Q: The target is a DUF3791 domain-containing protein from Bacteroidota, possibly just one domain of it: MMEQDTPIEHVVEYLVACIAMLAEGFGISMRSAYEYLDQFGGLAYLRDGYAVEHLFSLEDAVDHALEVCARNGGPEHEALPRIYAED

The starting design is a 66-residue minibinder: MSEFYKEFIEKAKIVLDKSPELKEYGYKMLNKLEKALNAEEPDEKEIIFYYVIVHDIMKDILKKLN

Structure prediction before any mutation:
């Protein structure tokens, strides 16, 4: 593997920027956005794909993460529902 | 600690000082964030968790002040 040239602080800075964009875009709290992304696999997607996804705009990265969340059963619209909504 | 987090922490202190109701809890969370950022082996989820909590506290305070 290539090594650890990407300090965890830079990855987390990117992840919180994505979380903030989602929160602002849907008018929800940062915690709600974080838990939605974490629960439905969007955060893991962004983390695991950091080397590629940070080359896209934040809007594109968030859209990709939302597609992952939707495939994992996450609500897609309507201000994304309550964080602990269960199917 | 990167400048991104230093700026966030300084902004957080300014906002938290405006709310007697949330100041104590807010500083508790902010201190946990600082410790997580300065850990010898920083943990991604720990940093994110405290960051988003502090951010939300700041939003709540600013919303009440408008």
């Amino acid at each position: 593997m290539m090594e650890q040239d990407t300090p965890i602080e830079h990855v987390v800075e990117y992840l919180v920027a994505c979380i903030a964009m989602l929160a602002e875009g849907f008018g929800i709290s940062m915690r709600s956005a974080y838990e939605y992304l974490d629960q439905f696999g969007g955060l893991a997607y962004l983390r695991d794909g950091y080397a590629v996804e940070h080359l896209f705009s934040l809007e594109d990265a968030v859209d990709h993460a939302l597609e992952v969340c939707a495939r994992n059963g996450g609500p897609e619209h309507e201000a994304l529902p309550r964080i602990y909504a269960e199917d | 600690m990167s400048e991104f987090y230093k700026e966030f922490i300084e902004k957080a202190k300014i906002v938290l000082d405006k709310s007697p109701e949330l100041k104590e809890y807010g500083y508790k969370m902010l201190n946990k964030l600082e410790k997580a950022l300065n850990a010898e082996e920083p943990d991604e989820k720990e940093i994110i968790f405290y960051y988003v909590i502090v951010h939300d506290i700041m939003k709540d305070i600013l919303k009440k002040l408008n």

Where do they meet?

A: The site is mostly helical. The target's Ile8, Val12, Leu15, Val16, Ile19, Met30 and Tyr34 form a largely hydrophobic surface, accompanied by the charged Glu9, Glu13, Arg31, Asp38 and Arg47. The binder's third helix covers most of it, while its first helix lies by the two glutamates. All structures and effects on binding described here are computed, not measured.

Q: What does the first candidate, Y5F/I48V, do?

A: Predicted affinity rises, making this the best design so far. In the binder's first helix, Phe5 gives up the tyrosine's hydrogen bonds to the backbone of target Glu9 and Glu13, and rests against Glu9 and Val12. In the third helix, the smaller Val48 keeps the target's Leu15, Val16 and Tyr34 and adds Val12. The hydrophobic fit may be closer, but neither edit can be credited alone.

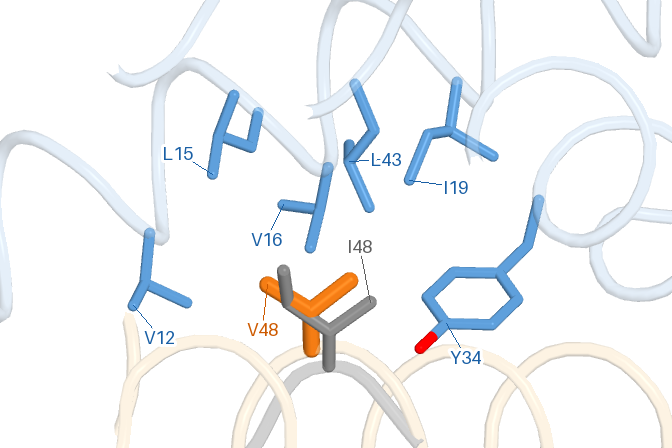
I48V, with the old side chain gray, the new one orange, and target Val12, Leu15, Val16, Ile19, Tyr34 and Leu43 blue. The close-ups each come from a single predicted structure, whose polar contacts are dashed; the description keeps to bonds found in a majority of the models.

Q: How does H55Q/D56F compare with that?

A: It ranks far lower and is dropped. Before the edits, both third-helix residues touch target Met30, and Asp56 hydrogen-bonds to the backbone of Met30 and Arg31. Phenylalanine cannot make those bonds, a plausible cause, though the candidate cannot be placed reliably and either edit could contribute.

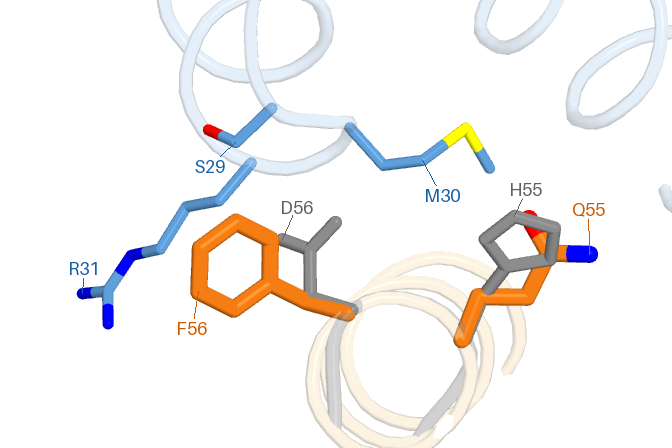
H55Q/D56F laid onto the earlier design's pose, beside target Ser29, Met30 and Arg31.

Q: What about I53Y?

A: Computed binding goes down, so Ile53 stays. This third-helix residue leans on target Arg31. Tyrosine keeps that contact and adds a hydrogen bond, but binder Asp56 no longer nestles against target Met30. The larger ring may disturb its neighbor.

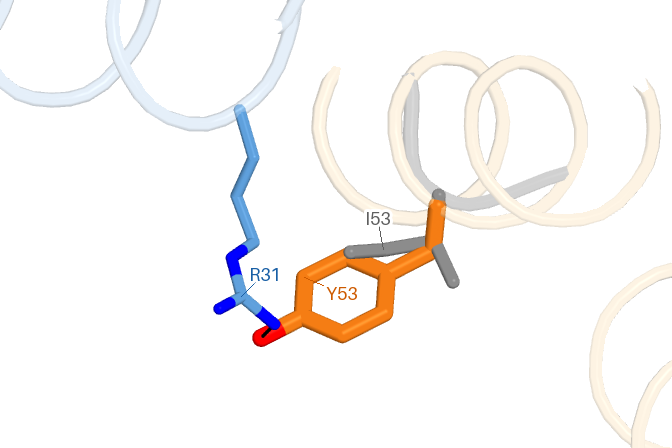
I53Y next to target Arg31.

Q: And D56P?

A: The modelled interaction gets much weaker. Proline still touches target Met30, but the hydrogen bonds to the target backbone vanish, and binder Val52 and Ile53 lose contact with target Arg31. Proline lacks a side-chain acceptor and tends to distort helices, and both probably matter.

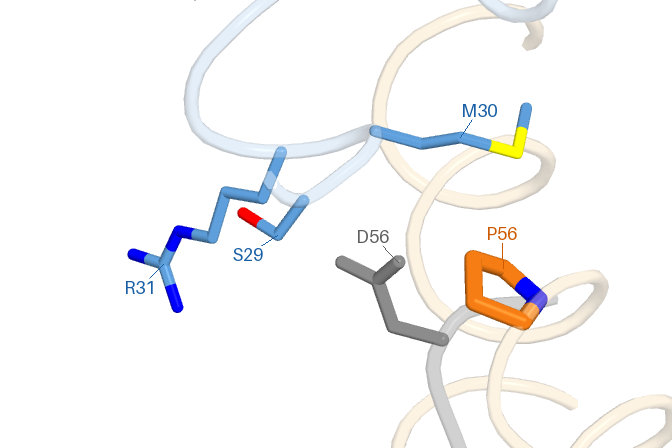
D56P with target Ser29, Met30 and Arg31.

Q: What happens with V52W?

A: Predicted affinity falls sharply. Val52, midway along the third helix, sits among the target's Ile19, Met30, Arg31 and Tyr34. With tryptophan, no dependable binding arrangement emerges, perhaps because the ring is too large for that space.

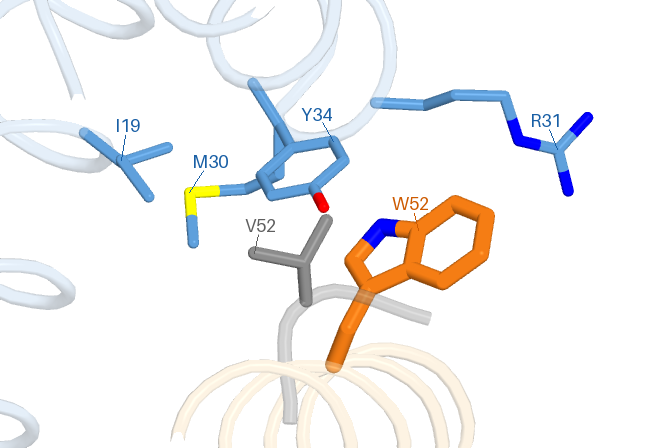
V52W among target Ile19, Met30, Arg31 and Tyr34.

Q: How does Y51M fare?

A: It is computed to be favorable and is carried forward. On the third helix, Tyr51 touches target Val16 and Met30, whereas methionine touches only Val16. Binder Ser2 also loses a backbone hydrogen bond to target Glu9. These losses don't explain the gain, though a flexible side chain may fit more easily than a ring.

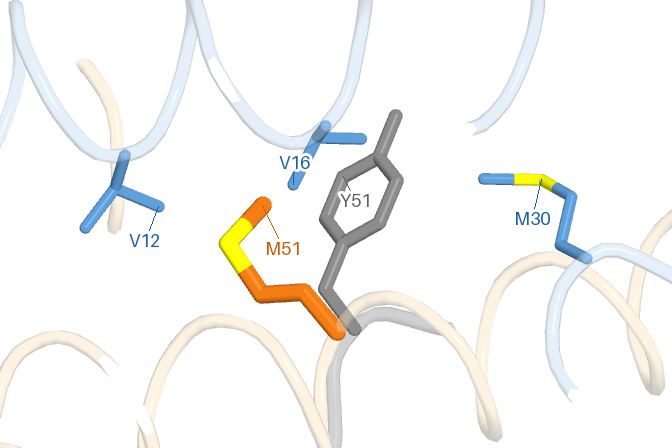
Y51M near target Val12, Val16 and Met30.

Q: What does E44I do?

A: Computed binding stays about the same, and Glu44 is retained. Near the start of the third helix, it touches target Ile8, Val11 and Arg47, forming a salt bridge with the arginine. Isoleucine keeps those neighbors without the bridge, suggesting that nonpolar contact can stand in for the charge pair.

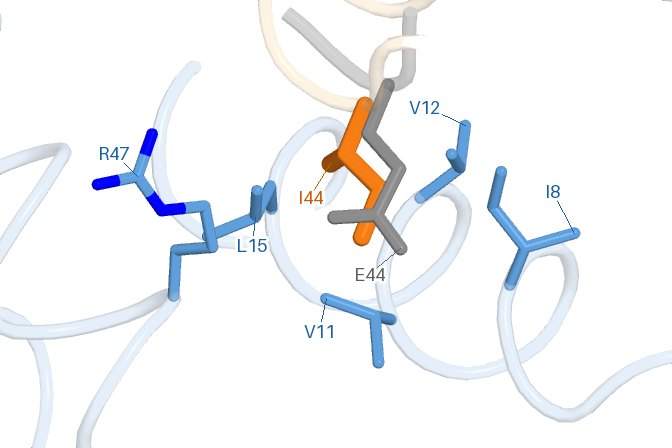
E44I with target Ile8, Val11, Val12, Leu15 and Arg47.

Q: And F4R/E44F?

A: This candidate ranks lower, and neither edit is kept. In the first helix, Phe4 lies against target Glu9 and Glu13; arginine forms a salt bridge with Glu13 but leaves Glu9. Binder Phe44 loses the bridge to target Arg47 and exchanges Val11 for Leu15 and Leu43. The new contacts apparently fail to repay the losses, but the two edits' effects can't be separated.

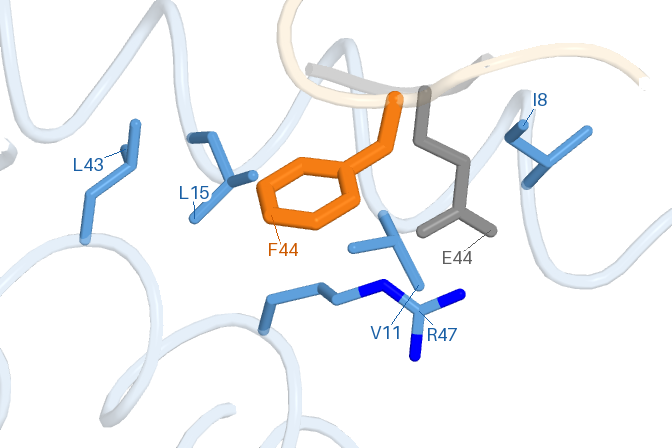
E44F with target Ile8, Val11, Leu15, Leu43 and Arg47.

Q: What comes of M51F?

A: Computed binding goes down steeply, so Met51 stays. Both side chains touch target Val16, but with phenylalanine, binder Val52 loses target Tyr34. Since methionine also outranks tyrosine, a rigid aromatic ring seems to suit this position poorly.

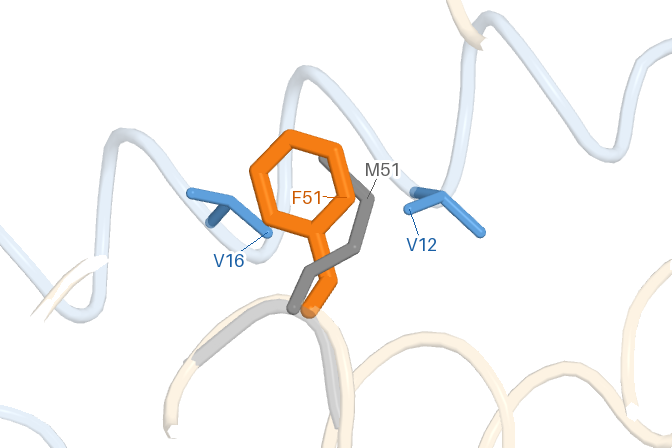
M51F beside target Val12 and Val16.

Q: How about F4Y?

A: The modelled interaction gets stronger, and Tyr4 joins the best design so far. Like phenylalanine, it lies against target Glu9 and Glu13, so the contacts offer no explanation. Its hydroxyl may simply suit these polar surroundings.

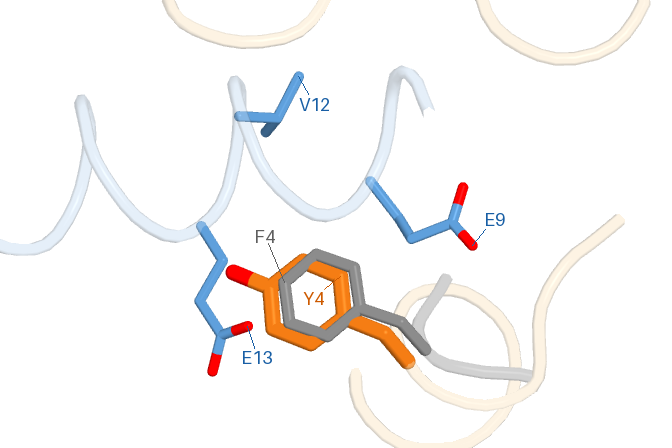
F4Y with target Glu9, Val12 and Glu13.

Q: What is the effect of K35E?

A: Predicted affinity hardly moves, and the edit is left out. Position 35 is in the binder's second helix, where neither residue makes lasting contact with the target, which probably explains why reversing the charge matters so little.

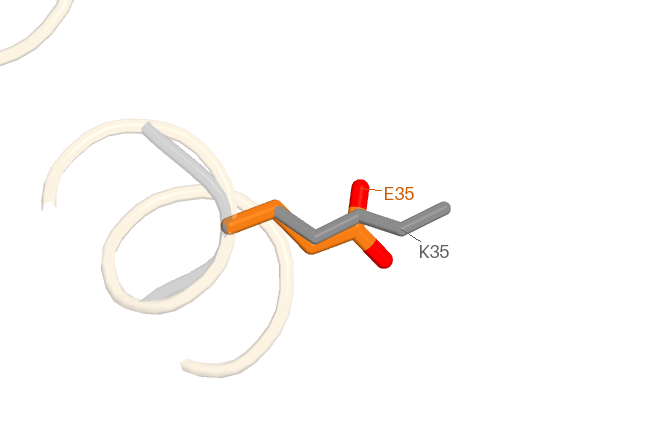
K35E, with no target residue close enough to draw.

Q: What about F5Y/D56Q?

A: The pair is computed to be strongly unfavorable. Tyr5 keeps the phenylalanine's contacts with target Glu9 and Val12. Gln56 still hydrogen-bonds to the backbone of target Met30, but loses the bond to Arg31 and the close fit against Ser29 and Met30. Binder Lys45 and Val52 also part from target Tyr34 and Arg31, respectively. That casts suspicion on D56Q without isolating it.

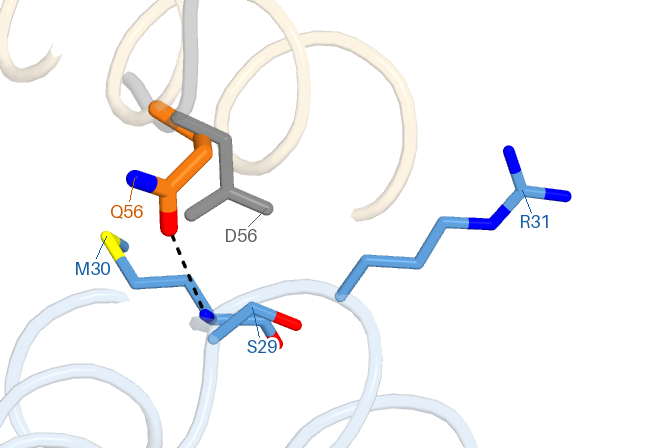
D56Q beside target Ser29, Met30 and Arg31.

Q: How does V52S turn out?

A: It ranks about level, and Val52 stays. Serine keeps target Met30 but not Ile19, Arg31 or Tyr34. Meanwhile, binder Val48 gains target Val16, and binder Lys45 trades its packing against target Tyr34 for a backbone hydrogen bond. These shifts may compensate, and the position seems to tolerate shrinking far better than tryptophan's bulk.

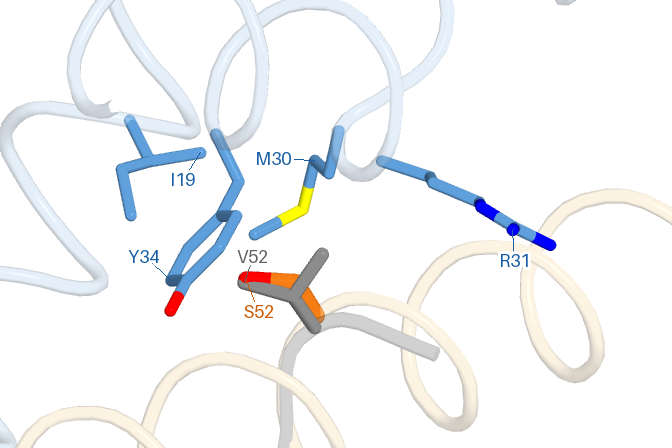
V52S among target Ile19, Met30, Arg31 and Tyr34.

Q: And E44I, now that the binder carries Tyr4?

A: The modelled interaction is again essentially unchanged. Isoleucine keeps target Ile8 and Arg47 and adds Val11, while the salt bridge goes. It looks like an even trade, and Glu44 remains.

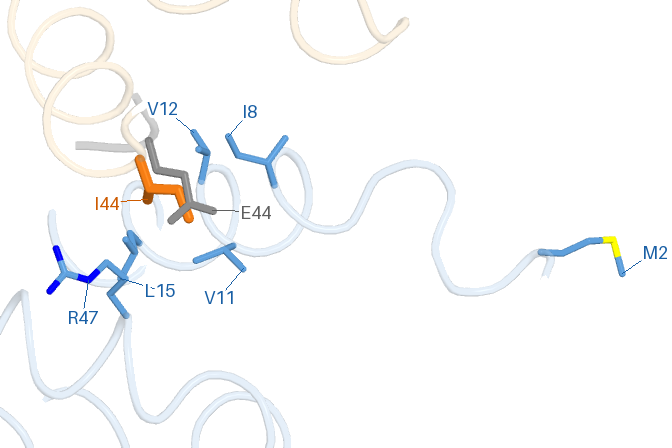
E44I near target Met2, Ile8, Val11, Val12, Leu15 and Arg47.

Q: What does I47R/D56Q do?

A: Predicted affinity falls a long way, and the candidate has no trustworthy placement on the target. The binder's Ile47, in the third helix, normally rests on target Val12, an unpromising partner for a charged side chain. Replacing Asp56 may also disrupt its bonds to the target backbone. Either edit or both could be responsible.

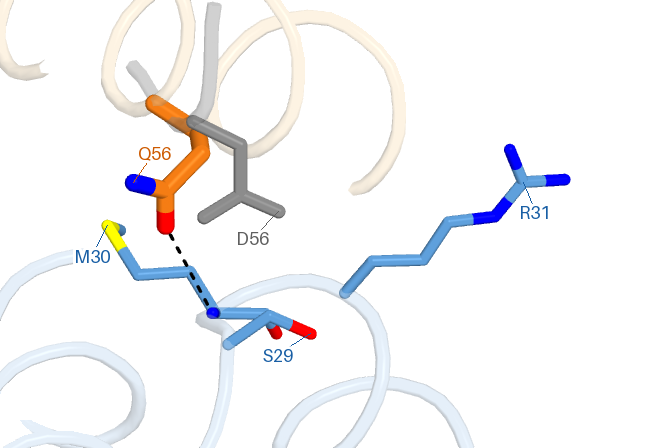
D56Q with target Ser29, Met30 and Arg31.

Q: What about combining two earlier edits as E44I/V52S?

A: The combination is computed to be roughly neutral and is not adopted. As before, Ile44 swaps the salt bridge for contact with target Val11, and Ser52 keeps only target Met30. Binder Phe49 now reaches target Arg31, possibly offsetting part of the loss.

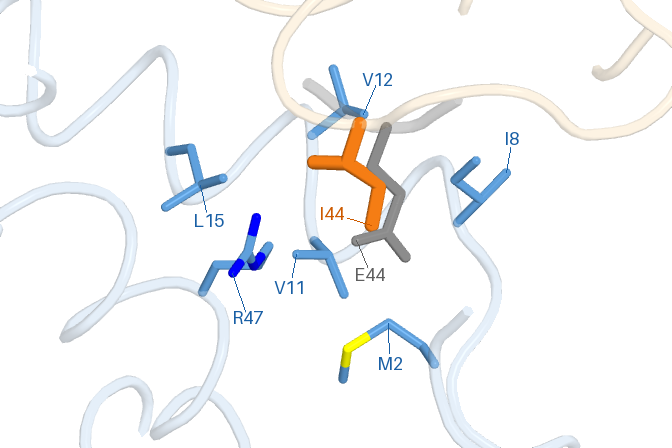
E44I beside target Met2, Ile8, Val11, Val12, Leu15 and Arg47.

Q: And M29Q?

A: Computed binding holds about steady, so the binder keeps Met29. Neither methionine nor glutamine at this second-helix position touches the target consistently, which fits the lack of effect.

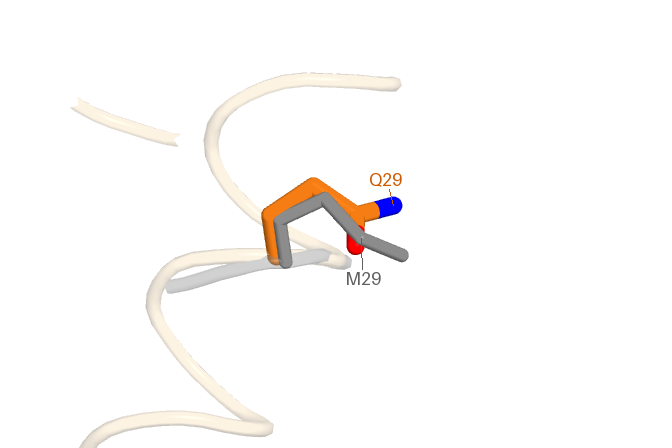
M29Q, with no target residue near enough to show.

Q: Which design is best overall?

A: The one carrying F4Y/Y5F/I48V/Y51M, which ranks far higher than the start in predicted binding: MSEYFKEFIEKAKIVLDKSPELKEYGYKMLNKLEKALNAEEPDEKEIVFYMVIVHDIMKDILKKLN

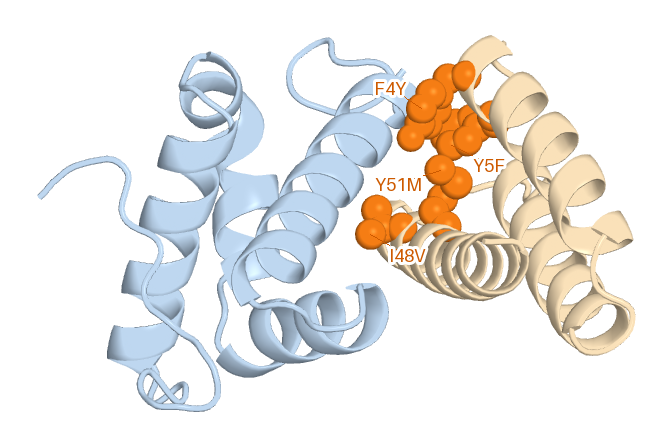
The final complex, with the target pale blue, the binder pale orange and the side chains that differ from the start as orange spheres.

Q: What does this target want from a binder?

A: The predictions favor a third helix that lays modest or flexible nonpolar side chains along the target's hydrophobic surface: Ile47, Val48, Met51, Val52 and Ile53. At one end, they favor Asp56, whose short acidic side chain can accept hydrogen bonds from the backbone of target Met30 and Arg31; every candidate replacing it ranks far lower. At the other, binder Lys45 pairs with target Asp38, though no edit tests it, and position 44 takes glutamate or isoleucine. In the first helix, they favor Tyr4 beside the target's glutamates and Phe5 against target Val12, the latter's gain seen only together with Val48.

Binder position 52 tolerates serine, and the edits at 29 and 35 make little difference. The predictions argue against tyrosine or phenylalanine at 51, tryptophan at 52, tyrosine at 53 and proline at 56.